Changes to a minibinder against phasin from Bauldia litoralis

The target was the phasin protein of Bauldia litoralis, possibly a single domain of it: MEDIRSILDRYPQRELDIRRLATRSPVFRSVCGDYQQTVRALRYWEKMAAESASRVEDYTSFLKELETEILTTLNRSIANVVQTKPDEE

The starting design was an 88-residue minibinder: SEDEELERELLAALEWFIELYREHEGYLRERQAALAAAGGDGERAEELRRQIRRTKKFLKHVQKSIEQIRRLIREVRERIRRNRGRGQ

Structure prediction before any mutation:
Amino acid sequence: MEDIRSILDRYPQRELDIRRLATRSPVFRSVCGDYQQTVRALRYWEKMAAESASRVEDYTSFLKELETEILTTLNRSIANVVQTKPDEE
Amino acid sequence: SEDEELERELLAALEWFIELYREHEGYLRERQAALAAAGGDGERAEELRRQIRRTKKFLKHVQKSIEQIRRLIREVRERIRRNRGRGQ
Repeated sequence: MEDIRSILDRYPQRELDIRRLATRSPVFRSVCGDYQQTVRALRYWEKMAAESASRVEDYTSFLKELETEILTTLNRSIANVVQTKPDEE
Repeated sequence: SEDEELERELLAALEWFIELYREHEGYLRERQAALAAAGGDGERAEELRRQIRRTKKFLKHVQKSIEQIRRLIREVRERIRRNRGRGQ
């Protein structure tokens, strides 16, 4: 699942949860995919000289929105599991 | 030259952003069709509306990138043209 590598690299301690949810939720996988493509776009504009600052700002802001959606979805999914199975922490 | 190399890199980036735009335009059409099929309410419809909003926002960002790269290509081409007229 290389189309979600960027979010896995960002949150390595959440890797198993991310992989499991991406496997069973096409919606979640699509958010992770958008995150990865946004990182690629950000990296492109970061390498560009001046006159790229607004594109860097745009993609940086969008990454924060995607991170919020990913983390909220993960936390909802984990809360549902905790409600229906024994404490494993 | 540096400008000729920059032009090649900008053209490659433009191609990538255009392909990305077309791919997500396809996702948008699929999600809009699914919303129409699902009706106007319920949890499924609300999820599809969220997906549509996300896709539209991403397309807006990619379109801005395409527009800026096109401007940069024009500027680089003008610079190359001027330098060829001077440098012979």

Every structure here was predicted, and every effect was computed from the modelled interface rather than measured.

1. The variant L10F + K57P + V62E ranked far worse than the starting design, our first incumbent. In the binder's second helix, K57 had formed a salt bridge with target E65 while lying against target F62, and proline kept only the contact with F62. Proline also lacks the backbone NH that a helix needs, and V62E put a charge at the edge of target Y59. Either could have outweighed the closer fit of F10, in the first helix, against target M48, but the changes were not tested apart.

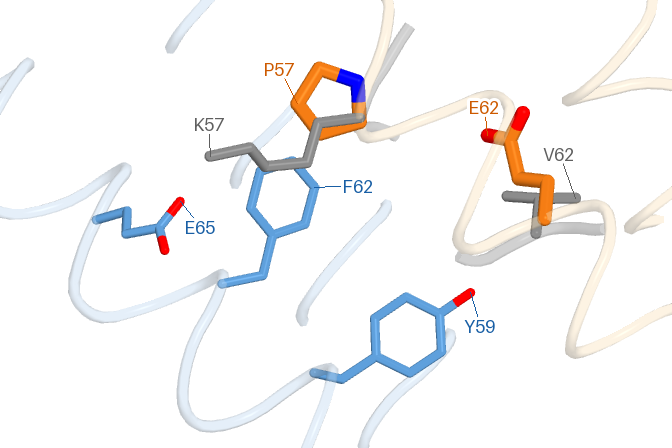
K57P and V62E beside target Y59, F62 and E65, with old side chains in gray, new ones in orange and target residues in blue. Only one of the repeated predictions is pictured each time, with dashes for its possible hydrogen bonds; the text follows the consensus of the predictions, so the two can differ.

2. With R31Y + Q68T, predicted binding was essentially unchanged, and the incumbent stayed. Binder position 31 only grazed target S30, whether arginine or tyrosine. In the second helix, Q68 had rested on target W45 and made hydrogen bonds to target R55 and the backbone of target E51. The shorter threonine kept W45 and R55 but no longer reached E51, and binder L72 slipped off W45. These contacts seemed dispensable, though the end of a like-charge approach between binder R71 and target R55 may have offset their loss.

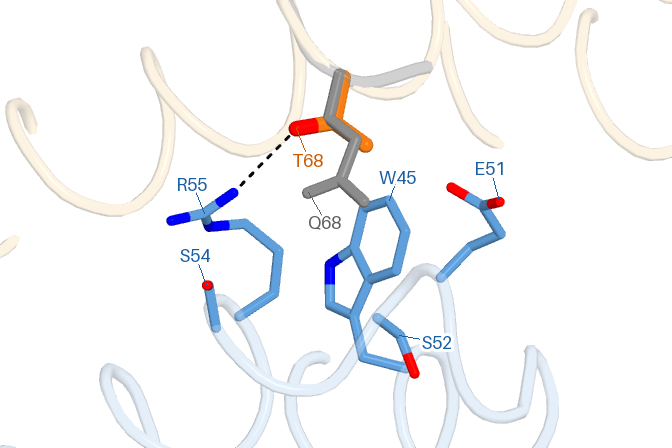
Q68T with target W45, E51, S52, S54 and R55.

3. The single change W16F was computed to be strongly unfavorable. From the binder's first helix, W16 had covered target R40 and A41, whereas phenylalanine reached only R40. A new hydrogen bond from binder R31 to target S30 did not make up the difference. Being aromatic was evidently not enough: the broad indole was probably needed to span the arginine side chain and the small alanine next to it.

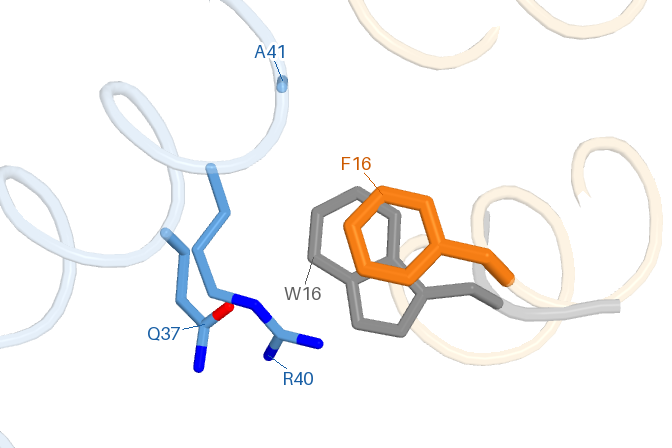
W16F with target Q37, R40 and A41.

4. A13L + R54T ranked far worse, and the complex could no longer be modelled with confidence. In the incumbent, binder A13 sat against target Y44. Binder R54, in the second helix, formed salt bridges with target D34 and E69, hydrogen bonded to S30 and lay along V31 and L66. Threonine has neither the charge nor the reach for that job, and leucine might have crowded Y44, but without a reliable structure both remained inferences.

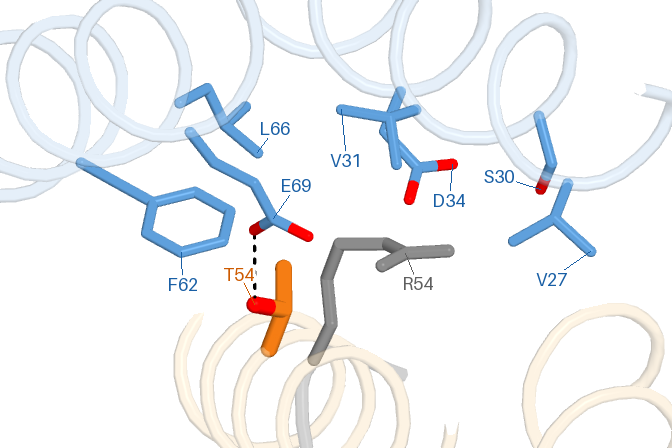
R54T with target V27, S30, V31, D34, F62, L66 and E69.

5. Predicted binding was also sharply reduced by R54K + I69F, again with no trustworthy placement of the binder. Lysine preserved the positive charge at position 54, but its amine cannot spread hydrogen bonds among several partners as arginine's guanidinium does. Further along the same helix, I69 had fitted against target Y44 and W45, where a phenyl ring may have been too bulky. Either change could have been responsible.

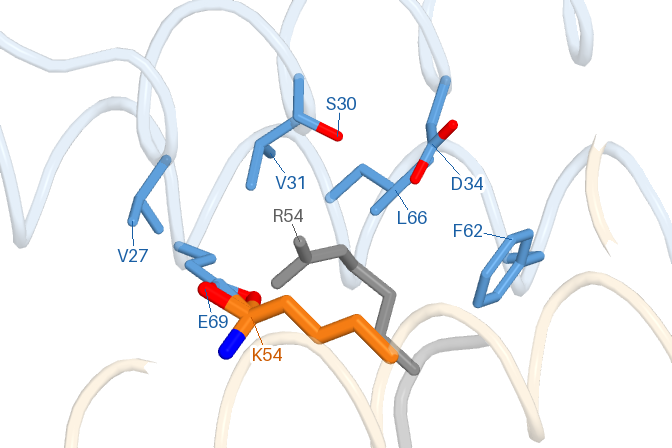
R54K with target V27, S30, V31, D34, F62, L66 and E69.

6. A13G improved predicted binding and became the incumbent. Alanine had pressed on target Y44, while glycine hardly met it, and binder L10, a turn earlier, now settled against target M48. Glycine usually costs a helix some stability, but here removing a methyl group may have let the first helix seat more comfortably around the tyrosine.

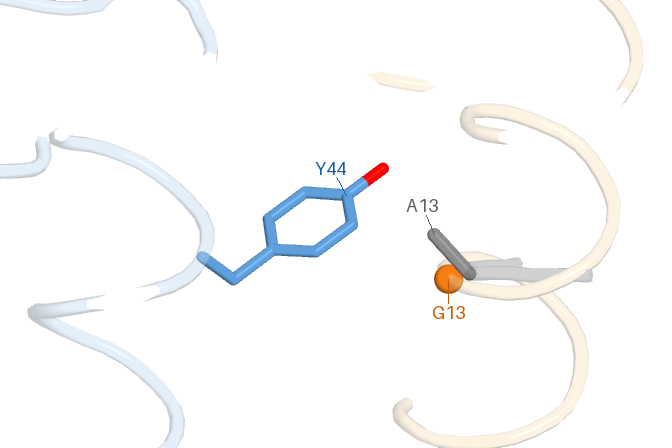
A13G with target Y44.

7. For Q51M + L72F, both in the second helix, predicted affinity was lower than for the new incumbent. Methionine lay on target V27 just as glutamine had. F72 retained the leucine's contact with target W45 and extended to target E51. An acidic loop residue is a poor partner for a phenyl ring, but the contacts gave no clear explanation for the decline.

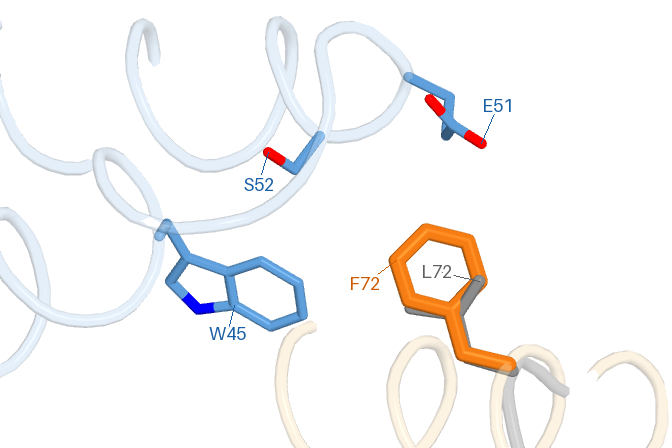
L72F with target W45, E51 and S52.

8. L72D left predicted binding about the same and was not kept. Aspartate gave up the leucine's contact with target W45 and brought a negative charge near target E51, while binder Q68 lost its hydrogen bonds to target E51 and R55. All of that looked harmful on paper, so the neutral outcome suggested that this end of the second helix contributed little.

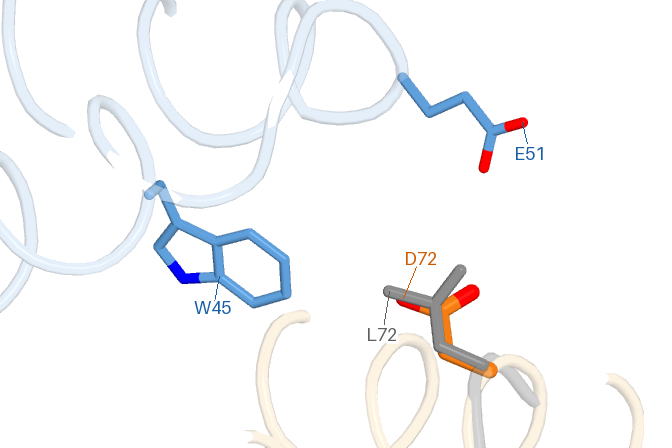
L72D with target W45 and E51.

9. W16K + H61Q was expected to reduce affinity. Binder K16 found no lasting partner, abandoning target R40 and A41, and its charge was ill suited to a site beside arginine. In the second helix, H61 had nestled among target D58, Y59 and F62, with a backbone hydrogen bond to Y59. Glutamine kept all but F62 and hydrogen bonded to target R55, while binder Q68 lost its own bond to that residue. Given W16F, losing the tryptophan was the likelier cause.

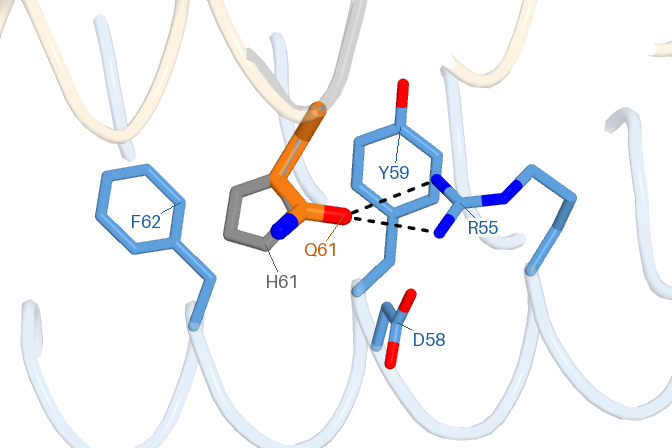
H61Q with target R55, D58, Y59 and F62.

10. H61M + I69P ranked worse. Methionine reproduced the histidine's contacts, but proline kept only target W45, letting go of Y44, and may have distorted the second helix. The interface also shifted further away: binder H24, R54 and F58 lost target D34, V31 and T38, respectively, while binder E23 gained a hydrogen bond to target Q37 and R54 met target F62. The proline was the more plausible source of these shifts.

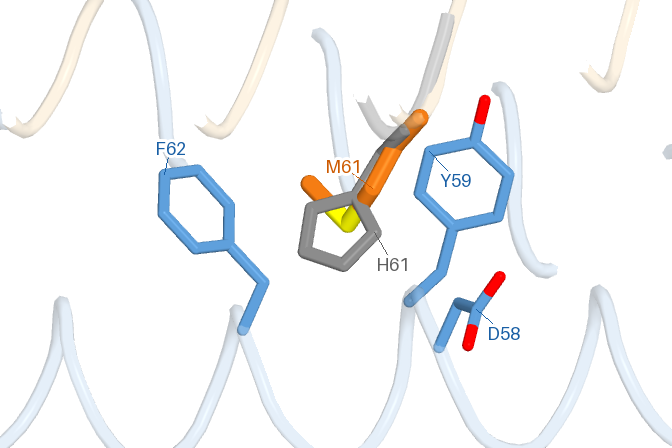
H61M with target D58, Y59 and F62.

11. R50Q + F58L + G85A was computed to be favorable, and all three changes passed into the incumbent. Binder R50 had stood close to target R76, and neutral glutamine removed that like-charge pairing. Binder F58 had touched target T38 and F62, while the smaller leucine held only F62. Position 85 stayed clear of the target, though alanine generally suits a helix better than glycine. Relief of repulsion was an attractive explanation, but no change could be credited alone.

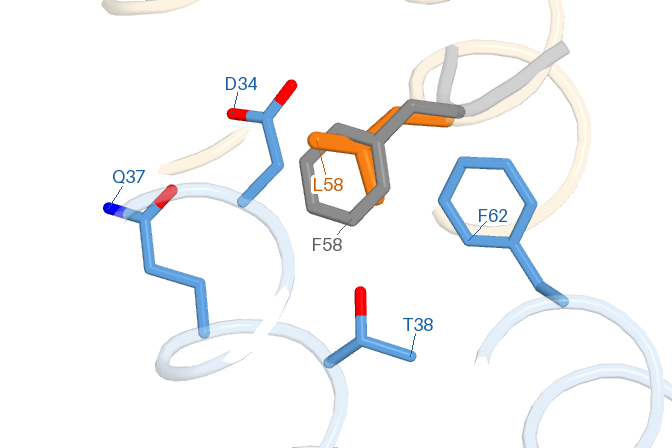
F58L with target D34, Q37, T38 and F62.

12. Predicted affinity was much lower with G13W + F17V + E47I. The tryptophan spread over target Y44, W45 and M48, but binder F17, which had lain on target A41 and Y44, became a valine that made no consistent contact. I47 met target V27 as glutamate had. Binder W16 gained Y44 as binder I69 lost it, and binder H24 lost a hydrogen bond it had by then formed with target Q37. Bulk at 13 apparently could not replace the ring at 17, and may itself have disturbed the fit.

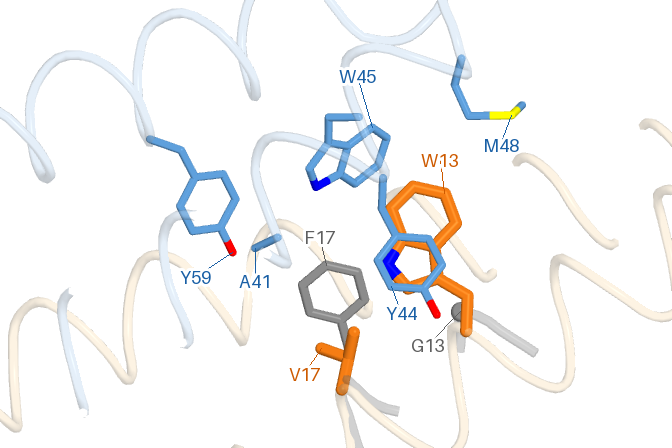
G13W and F17V with target A41, Y44, W45, M48 and Y59.

13. E9I + F17I + Q68Y ranked far worse and yielded no dependable model of the complex. Binder E9 had only skimmed target Y44 and M48. F17I again replaced the ring over target A41 and Y44 with a branched aliphatic side chain, and Q68Y put a large ring where glutamine had fitted among target W45, E51 and R55. The repeated setback pointed toward F17, although crowding at 68 was also possible.

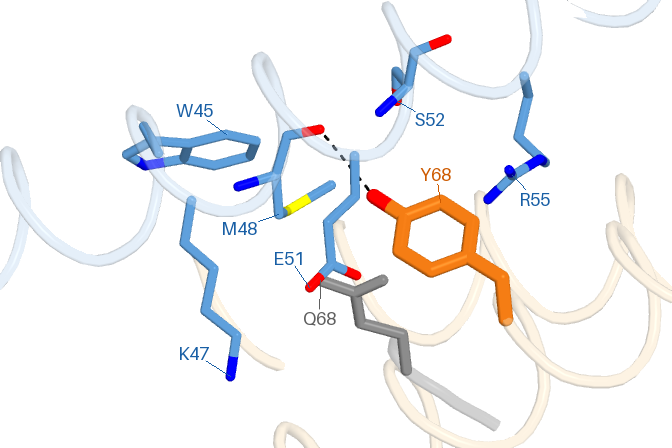
Q68Y with target W45, K47, M48, E51, S52 and R55.

14. E9S + E23D + R54K greatly reduced predicted binding, leaving the binder's position uncertain. Binder E9 was peripheral, but E23 had hydrogen bonded to target Q37, which the shorter aspartate might not reach. R54 had been holding target V31, L66 and E69. Lysine had now fared badly there with different accompanying changes, which strengthened the case for arginine itself.

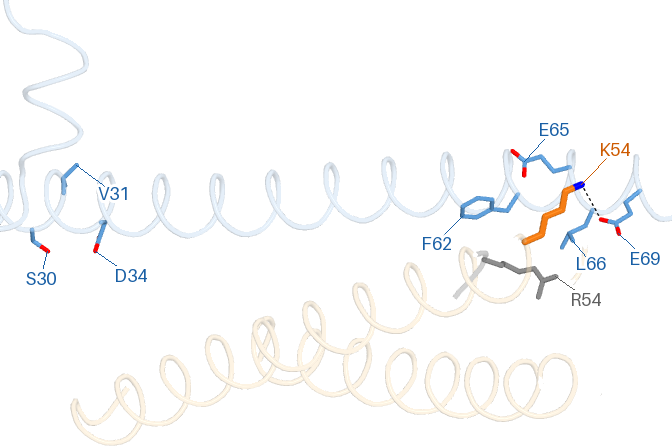
R54K with target S30, V31, D34, F62, E65, L66 and E69.

15. E9Q + V76A was expected to enhance affinity and took over as the incumbent. Where binder E9 had merely brushed the target, Q9 made a backbone hydrogen bond with target Y44; an amide can donate such a bond, unlike a carboxylate. Binder Q50 also gained a hydrogen bond to target E69, while binder H24 lost the one to Q37. Position 76 had no persistent target contact before or after, so E9Q offered the more direct explanation, though alanine may have helped the helix.

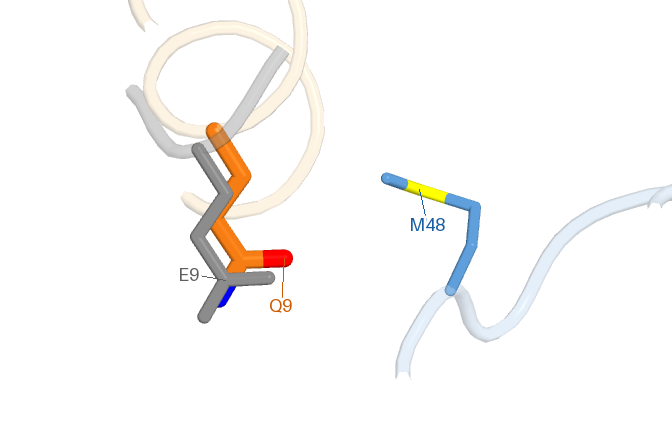
E9Q with target M48.

16. L6Q + R54K + S65N was computed to be highly unfavorable, and no reliable binding arrangement emerged. Binder L6 had made only glancing contact with target M48. Binder S65 had tucked against target W45 and hydrogen bonded to both it and Y59, a spot that asparagine might overfill. Since R54K again put the network around target D34 and E69 at risk, the cost of S65N could not be separated out.

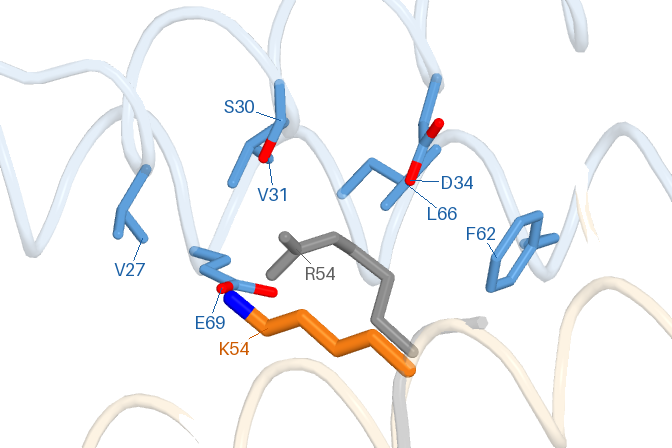
R54K, with the variant laid onto the earlier design's pose, beside target V27, S30, V31, D34, F62, L66 and E69.

17. G13L + Q50H + I69L ranked far worse. Histidine preserved the hydrogen bond and packing of binder Q50 with target E69, and the visible changes centered on target Y44. Binder L13 and W16 now leaned on that tyrosine, while Q9 lost its backbone hydrogen bond, F17 lost contact, and L69 kept only target W45. As with G13W, a large side chain at 13 seemed to displace better partners of Y44, though I69L may have contributed.

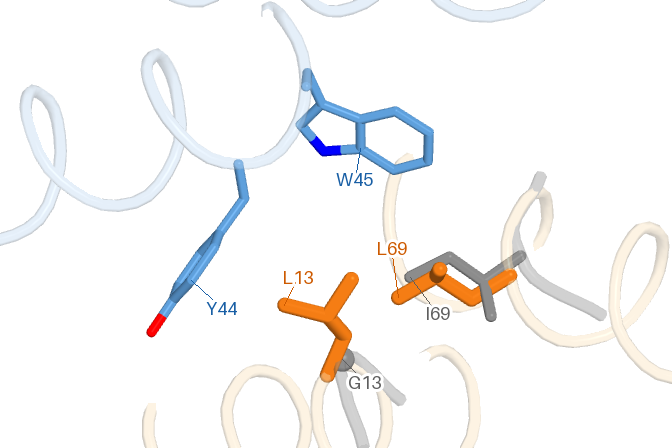
I69L and G13L with target Y44 and W45.

The best design overall was the incumbent from variant 15, carrying E9Q + A13G + R50Q + F58L + V76A + G85A. It ranked far better than the start, and its interface was predicted with confidence.

Its sequence was: SEDEELERQLLAGLEWFIELYREHEGYLRERQAALAAAGGDGERAEELRQQIRRTKKLLKHVQKSIEQIRRLIREARERIRRNRARGQ

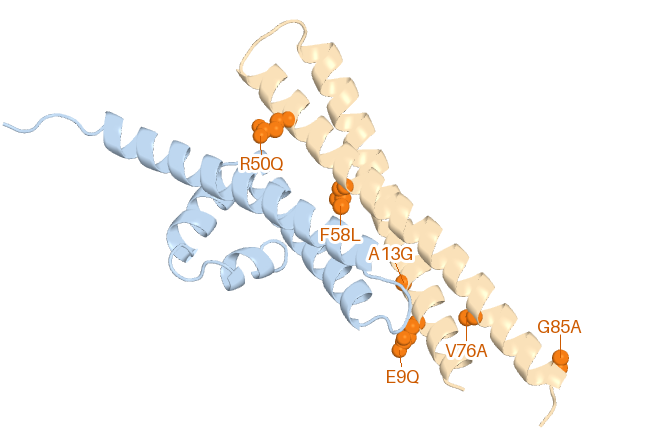
The whole final complex, with the target in pale blue, the binder in pale orange and side chains that differ from the start as orange spheres.

Taken together, the predictions favored a binder that engaged both the target's aromatic patch at Y44 and W45 and its acidic site at D34 and E69. On the binder's first helix, they favored tryptophan at 16 over target R40 and A41, and glycine at 13 to leave room for Y44, each supported by a single change. Phenylalanine at 17 and an amide at 9 completed that side, on evidence from combined changes.

On the second helix, they favored arginine at 54 between target D34 and E69. Every variant that replaced it lost a confidently modelled complex, although each carried other changes too. The best design also had neutral glutamine at 50, leucine at 58 against target F62, lysine at 57 paired with target E65, histidine at 61 beside target Y59, a small hydrogen-bonding serine at 65, and isoleucine at 69 across target Y44 and W45. Binder positions 68 and 72 tolerated threonine and aspartate, respectively. The predictions argued against bulk at 13, smaller side chains at 16 and 17, prolines within the second helix, and treating lysine as a stand-in for R54.